The target is a flavin reductase from Micromonosporaceae.

Target sequence: MNALPSPGPAHVPSRPSWACAGCGAPWPCPAARTNLTGQYAERTVDLAVYLCMQLHDATGDLLRHHPDDLPGPAEFHARFVGWVRHRRQR

Starting minibinder sequence: MKKKKKKRKKKFEEFLRAFRRYLKRSKSKKAREKAKQILEYYLDAYEDFDIEGFDVAAARRLLKEFD

A model of the two together, with the target as the first chain:
């Protein structure tokens, strides 16, 4: 775990698979989530926008490469944006 | 600020084109239904976060086109 953002290419998505280029786990992998949370800190809306843009690209890749094997909609959505913390009433 | 919103708008337009292409080519009603649900969950995320630059009306029209 890094206290500072890593400058390397490590935990970015590989397309069209959307596996993490650094570790091979489904992107956003645990390290990517940690890095993004630190990078965006309290800017939760900006993080959500970024992740929605990645979800755009991932959905397009799914439609092209796995048209008959789409993931569960709720599960796919949660993978990209469901882990973003909504810090209300805390 | 407007530069960031314009970039999101372009990316959304590309996304909808891919989605429309998929819906036109798909011969499976089940696959189309699942794809439409993916888009609907995506719209919910945009509404939850009040994200500008996403043309929800255009996305809704696409869903109706393939009812």
């Amino acid at each position: 775990m890094n206290a500072l953002p890593s400058p390397g290419p490590a935990h970015v998505p590989s397309r069209p698979s959307w596996a993490c280029a650094g570790c091979g786990a489904p992107w956003p992998c645990p390290a990517a989530r940690t890095n993004l949370t630190g990078q965006y800190a309290e800017r939760t809306v900006d993080l959500a926008v970024y992740l929605c843009m990645q979800l755009h690209d991932a959905t397009g890749d799914l439609l092209r490469h796995h048209p008959d094997d789409l993931p569960g909609p709720a599960e796919f959505h949660a993978r990209f944006v469901g882990w973003v913390r909504h810090r209300r009433q805390r | 600020m407007k530069k960031k919103k314009k970039k999101r708008k372009k990316k959304f337009e590309e996304f909808l084109r891919a989605f429309r292409r998929y819906l036109k080519r798909s011969k499976s009603k089940k696959a189309r239904e699942k794809a439409k649900q993916i888009l609907e969950y995506y719209l919910d995320a945009y509404e939850d976060f009040d994200i500008e630059g996403f043309d929800v009306a255009a996305a809704r029209r696409l869903l109706k086109e393939f009812d």

All structures and binding changes described here are computational predictions rather than experimental observations.

## Variant 1: K34->Y and Q37->Y

Introduced into the starting binder, our first reference, K34->Y and Q37->Y are a predicted setback for binding. In the reference, both residues sit on helix 2 against target P73, and K34 also packs against target L70 and hydrogen-bonds to its backbone. The variant cannot be placed reliably on the target, and neither edit can be blamed alone.

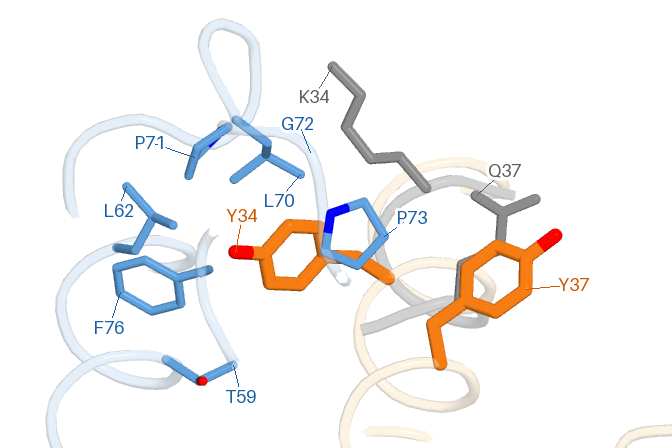
K34->Y and Q37->Y near target L70 and P73, with old side chains gray, new ones orange and target residues blue. Only one of the repeated predictions is pictured each time, with dashes for its possible hydrogen bonds; the discussion ignores those that don't recur across predictions.

## Variant 2: A35->V

The edit A35->V probably makes a worse binder, according to the prediction. On helix 2, binder A35 only grazes target L70. A branched valine may crowd this spot or suit the helix less well, but the variant's placement is too uncertain to tell.

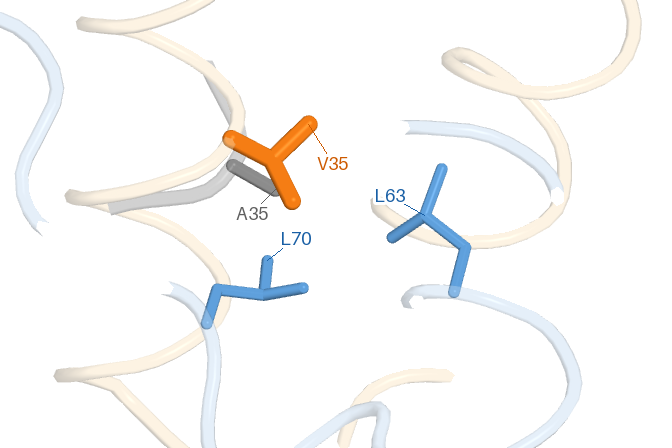
A35->V beside target L63 and L70.

## Variant 3: F19->S

The model says F19->S weakens the interface. Binder F19, on helix 1, rests against target T59 and L63. No dependable arrangement emerges for the variant, though a small, polar serine would presumably leave that surface poorly covered.

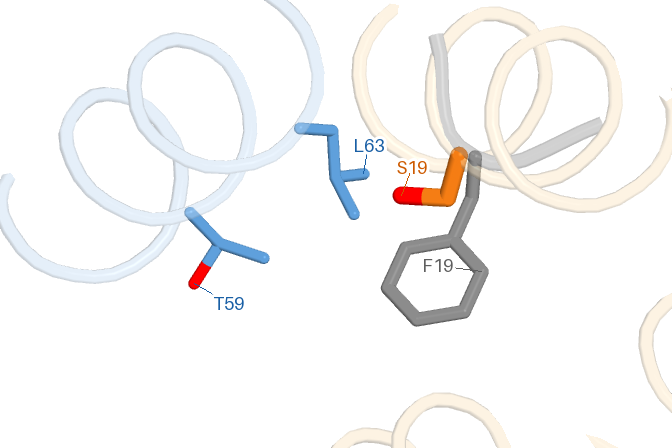
F19->S near target T59 and L63, with the variant laid onto the reference pose.

## Variant 4: K34->E

With K34->E, the binder is expected to hold the target more loosely. The new complex is uncertain, but chemistry suggests a reason. Lysine can lay its hydrocarbon stem against target L70 and donate a hydrogen bond to a backbone carbonyl, whereas the shorter, negative glutamate side chain has no such donor.

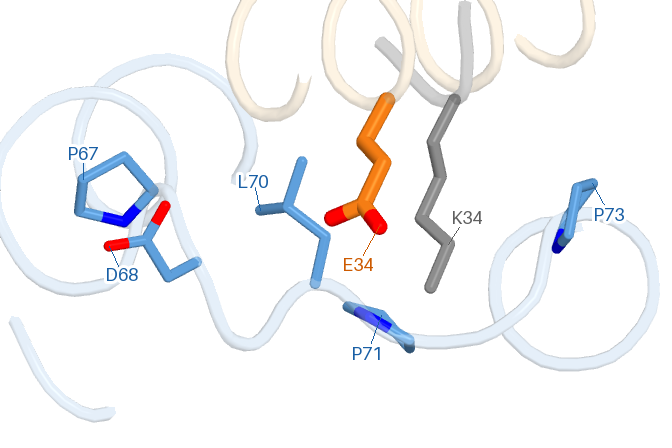
K34->E near target D68, L70 and P73.

## Variant 5: F12->N and F15->H

The pair F12->N and F15->H is flagged for a predicted loss of affinity. Both phenylalanines project from binder helix 1 onto target H56, with F15 also reaching target T59. More polar replacements plausibly erode this packing, although the variant has no trustworthy pose and the edits are not separated.

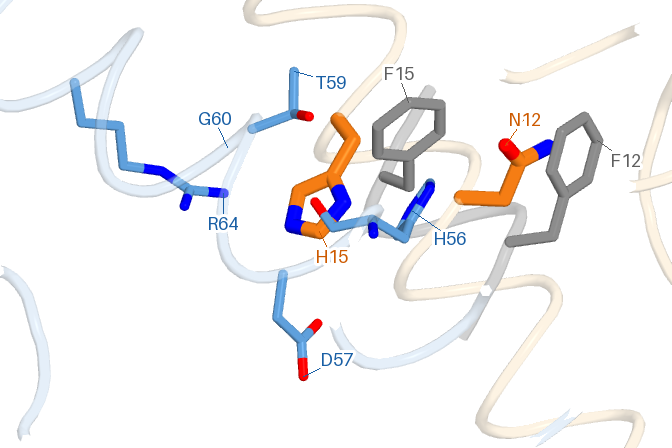
F12->N and F15->H around target H56 and T59.

## Variant 6: F19->Q and A35->P

Swapping in F19->Q and A35->P is predicted to leave a weaker binder. Glutamine removes the ring lying on target T59 and L63, while proline, lacking a backbone amide hydrogen, may distort helix 2 near target L70. Either could be responsible, and the model offers no reliable complex to inspect.

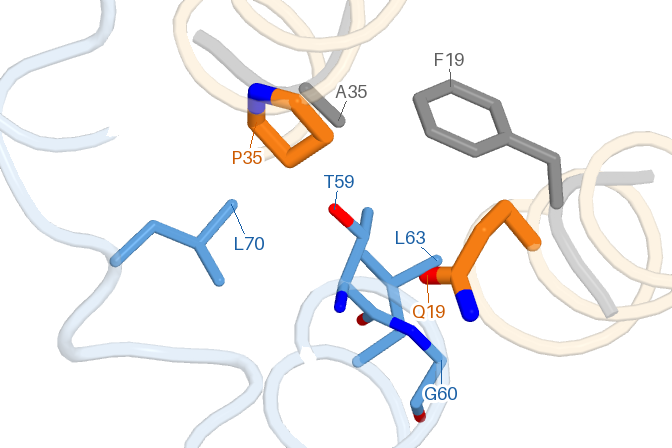
F19->Q and A35->P near target T59, L63 and L70, with the variant laid onto the reference pose.

## Variant 7: Q37->E and F49->W

Introduced together, Q37->E and F49->W are a large improvement for predicted binding. Binder E37 touches target P73, just as glutamine does. In the binder's loop, W49 retains phenylalanine's contacts with target A48 and H86 and extends to target V45.

Elsewhere, binder Y22, Y42 and Y46 gain packing against target L70, T59 and H56, respectively. Binder K34 loses touch with target P73, and binder Y41 loses its backbone hydrogen bond to target H77. The broader indole ring is a plausible source of the gain, but its effect cannot be separated from that of E37. Both edits are carried forward in the new reference.

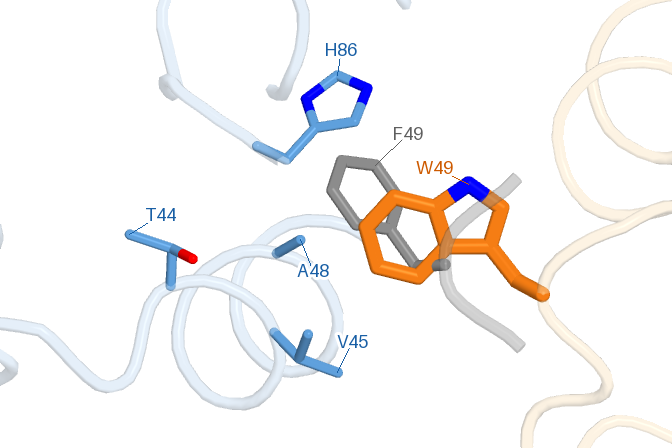
F49->W beside target V45, A48 and H86.

## Variant 8: Y41->M

By prediction, Y41->M makes a much worse binder. In the reference, Y41 on helix 2 lies across target P73, A74 and H77. A flexible methionine probably cannot reproduce that flat aromatic surface, though its own contacts cannot be assigned with confidence.

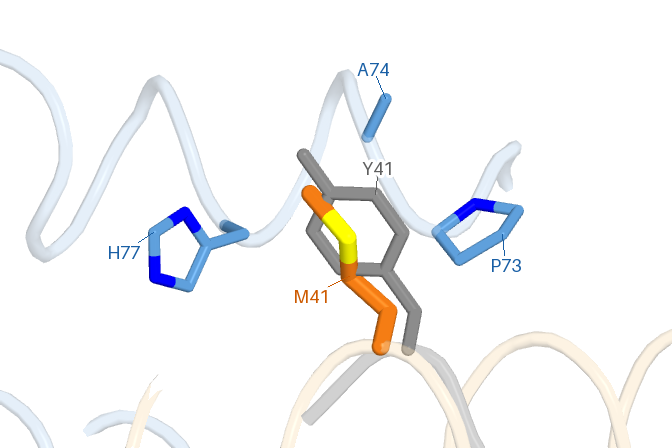
Y41->M beside target P73, A74 and H77.

## Variant 9: I38->M

The model says I38->M strengthens the interface. In the reference, I38 on helix 2 packs only against target L70, whereas M38 also reaches target P71, P73 and F76. The longer, unbranched chain appears to follow the nonpolar surface where the target's loop meets a helix, outweighing a lost contact between binder Y22 and target L70. This variant becomes the reference, carrying E37, M38 and W49.

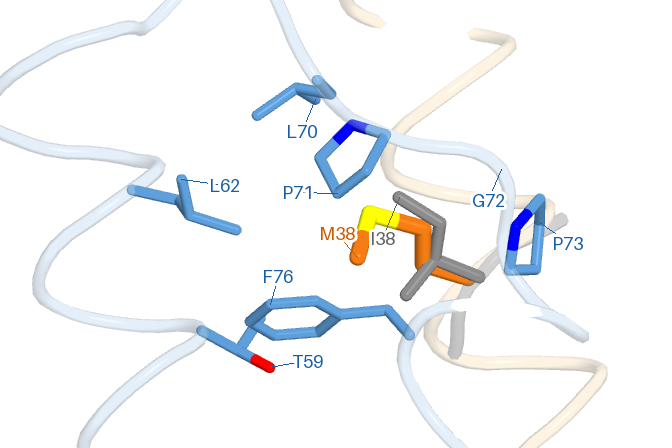
I38->M among target L70, P71, P73 and F76.

## Variant 10: F15->V

Once F15->V is made, the modelled binder holds the target far more loosely. Binder F15 spans target H56 and T59, but valine reaches only the histidine. Binder F19 picks up target T59 and binder W49 gains contacts, while binder M38 and F54 lose target L70 and M53, respectively. Rearranged packing apparently cannot replace the ring.

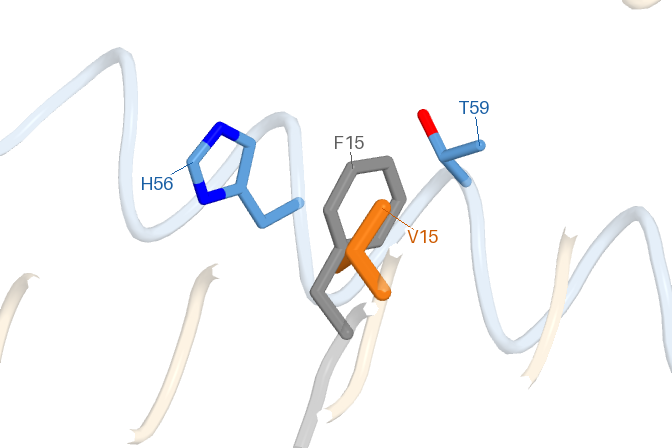
F15->V beside target H56 and T59.

## Variant 11: K34->W and I51->M

The pair K34->W and I51->M is flagged for a large loss of computed affinity. Binder W34 keeps target L70 and adds T59, L63 and P73, with its hydrogen bond going to the backbone of target P71 instead of L70. In the binder's loop, M51 adds target A48 and C52 to isoleucine's contact with V49.

The cost may lie with the neighbours: binder Y22 loses its hydrogen bond to the target P67 backbone, and binder M38 loses target L70 and P71. The effect of I51->M alone is unknown.

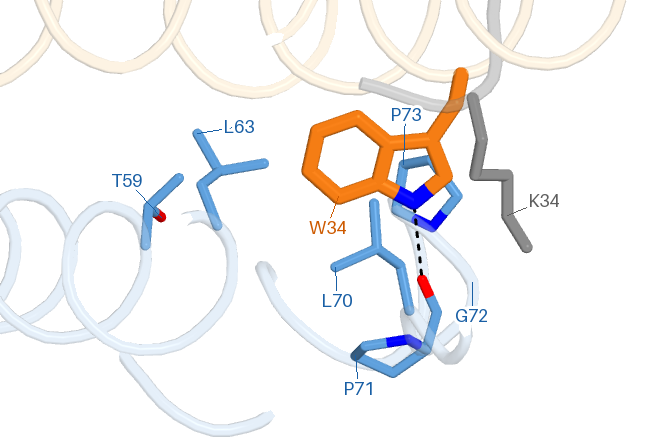
K34->W among target T59, L63, L70, P71 and P73.

## Variant 12: F15->V and A31->T

Swapping in F15->V and A31->T is expected to leave a much weaker binder. Binder V15 touches target M53 and H56 but misses T59. On helix 2, A31 only brushes the target loop, while T31 packs against target L63 and P67.

The binder shifts, making some new contacts but breaking the salt bridge from its K11 to target D57 and separating its Y22 from target P67. These losses may contribute, but F15->V is already very costly alone, so the threonine's share is unclear.

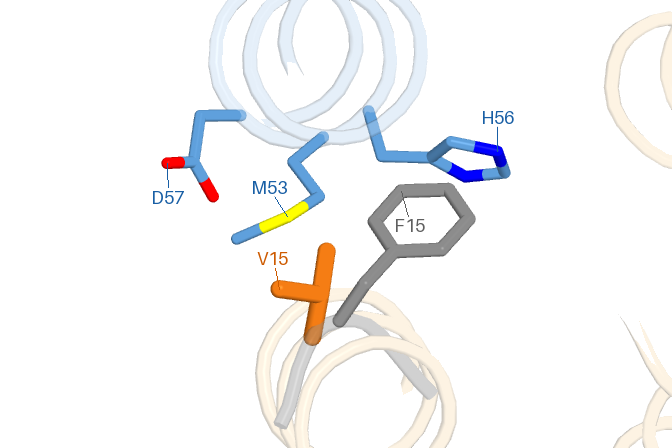
F15->V near target M53, H56 and D57, with the reference binder laid onto the new pose.

## Variant 13: F12->Q

Introduced into the reference, F12->Q is a major setback for predicted binding. Glutamine still touches target H56, as phenylalanine does. Binder F54 loses target C52 and M53, but other contacts appear elsewhere, so the contacts do not readily explain the size of the drop. The ring may help organize nearby hydrophobic packing.

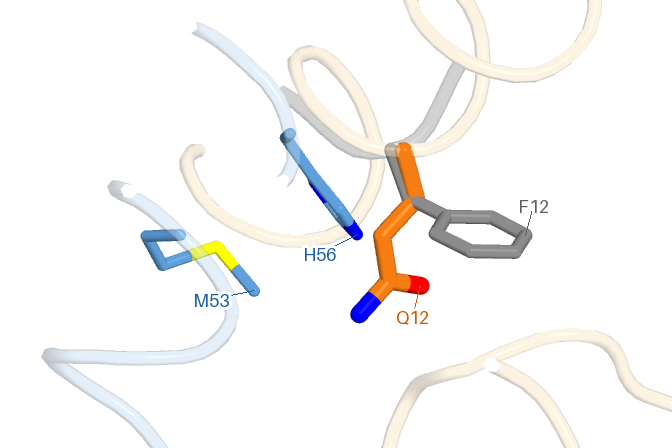
F12->Q beside target M53 and H56.

## Variant 14: K34->W

On its own, K34->W gives what is predicted to be a far worse binder. Where lysine contacts only target L70, tryptophan spreads over target T59, L62, L63, L70, P71, P73 and F76 and hydrogen-bonds to the P71 backbone. As in variant 11, binder Y22 loses its hydrogen bond to target P67, and binder M38 loses target L70 and P71. The bulky ring seems to win its contacts by displacing more useful ones.

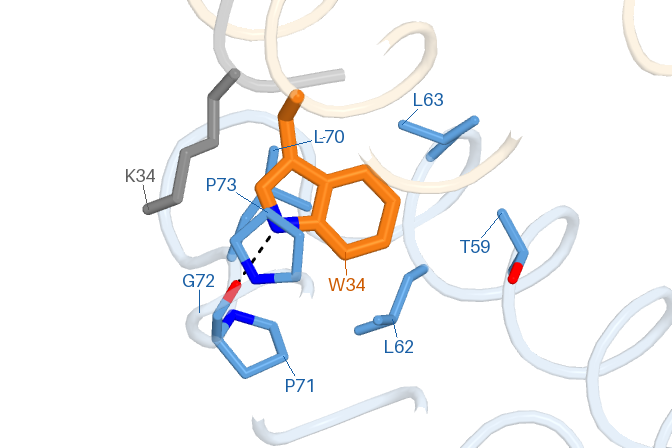
K34->W among target L62, L63, L70 and P71.

## Variant 15: F15->V and K34->W

The model says combining F15->V with K34->W greatly weakens the interface. Binder V15 again misses target T59. Binder W34 covers that residue and its surroundings, but binder M38 again loses target L70 and P71, and binder Y42 loses its packing against target T59. Each edit is unfavorable alone, and neither rescues the other.

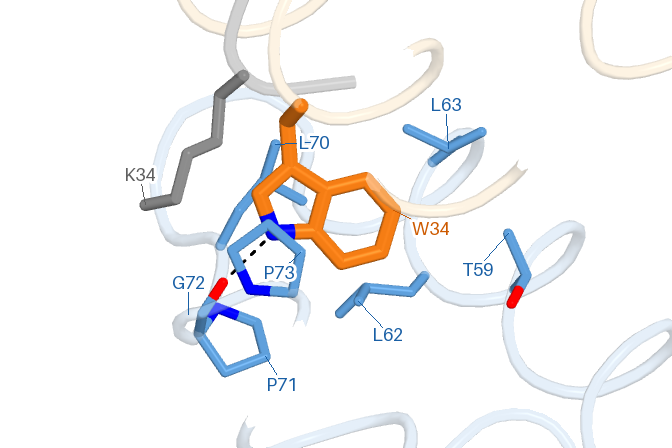
K34->W near target T59, L70, P71 and P73.

## Variant 16: M38->H

Once M38->H is made, the binder is predicted to hold the target far more loosely. Binder H38 keeps target L70 and P73, adds G72 and hydrogen-bonds to the P71 backbone, but gives up methionine's packing against P71 and F76. A rigid, polar ring probably suits this nonpolar surface less well than a flexible chain.

Binder F15 and F19 also lose target T59 and L63, respectively, and binder Y22 loses its hydrogen bond to target P67. New contacts, including a salt bridge from binder K4 to target D46, apparently do not compensate.

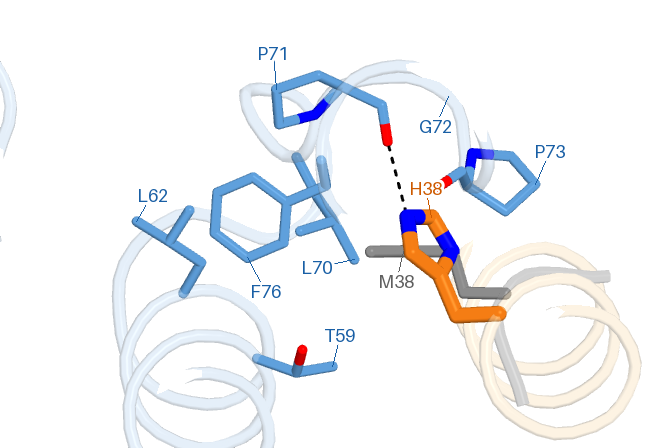
M38->H among target L70, P71, G72, P73 and F76.

## The resulting design

The best design overall is variant 9, which carries Q37->E, I38->M and F49->W and is predicted to bind far better than the start, with a confidently modelled interface.

Final sequence: MKKKKKKRKKKFEEFLRAFRRYLKRSKSKKAREKAKEMLEYYLDAYEDWDIEGFDVAAARRLLKEFD

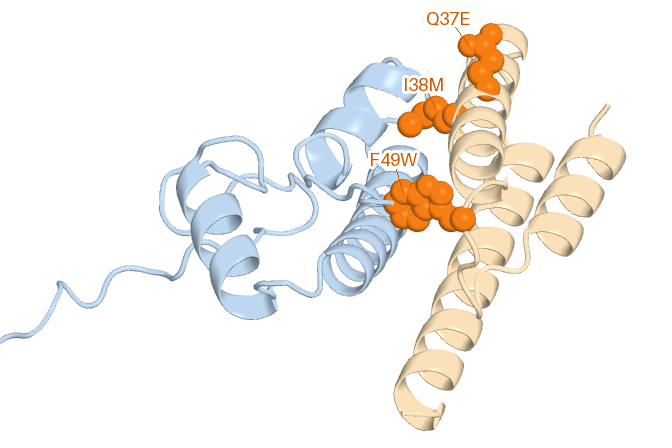
The final complex, with the target pale blue, the binder pale orange and the side chains changed by Q37->E, I38->M and F49->W as orange spheres.

## What this target wants from a binder

On binder helix 1, the predictions favor large aromatic side chains: F12 and F15 against target H56, F15 also against target T59, and F19 against target L63. Every variant with a smaller or more polar residue at these positions fares worse. Binder K11 forms a salt bridge with target D57, and binder Y22 a hydrogen bond with the target P67 backbone, although neither is tested directly.

On helix 2, the predictions favor lysine at 34 for the target L70 backbone, a flexible, nonpolar methionine at 38 for the surface from target L70 to F76, and tyrosine at 41 over target P73, A74 and H77. Alanine is preferred to valine at binder position 35. Tryptophan at binder loop position 49, beside target A48, is favored together with glutamate at 37, and the evidence supports them only as a pair.

The predictions argue against acidic or bulky aromatic residues at binder position 34, histidine at 38 and methionine at 41. They also caution against judging an edit by its own contacts, since a side chain that touches more of the target can still make a poorer design when its neighbours lose their hold.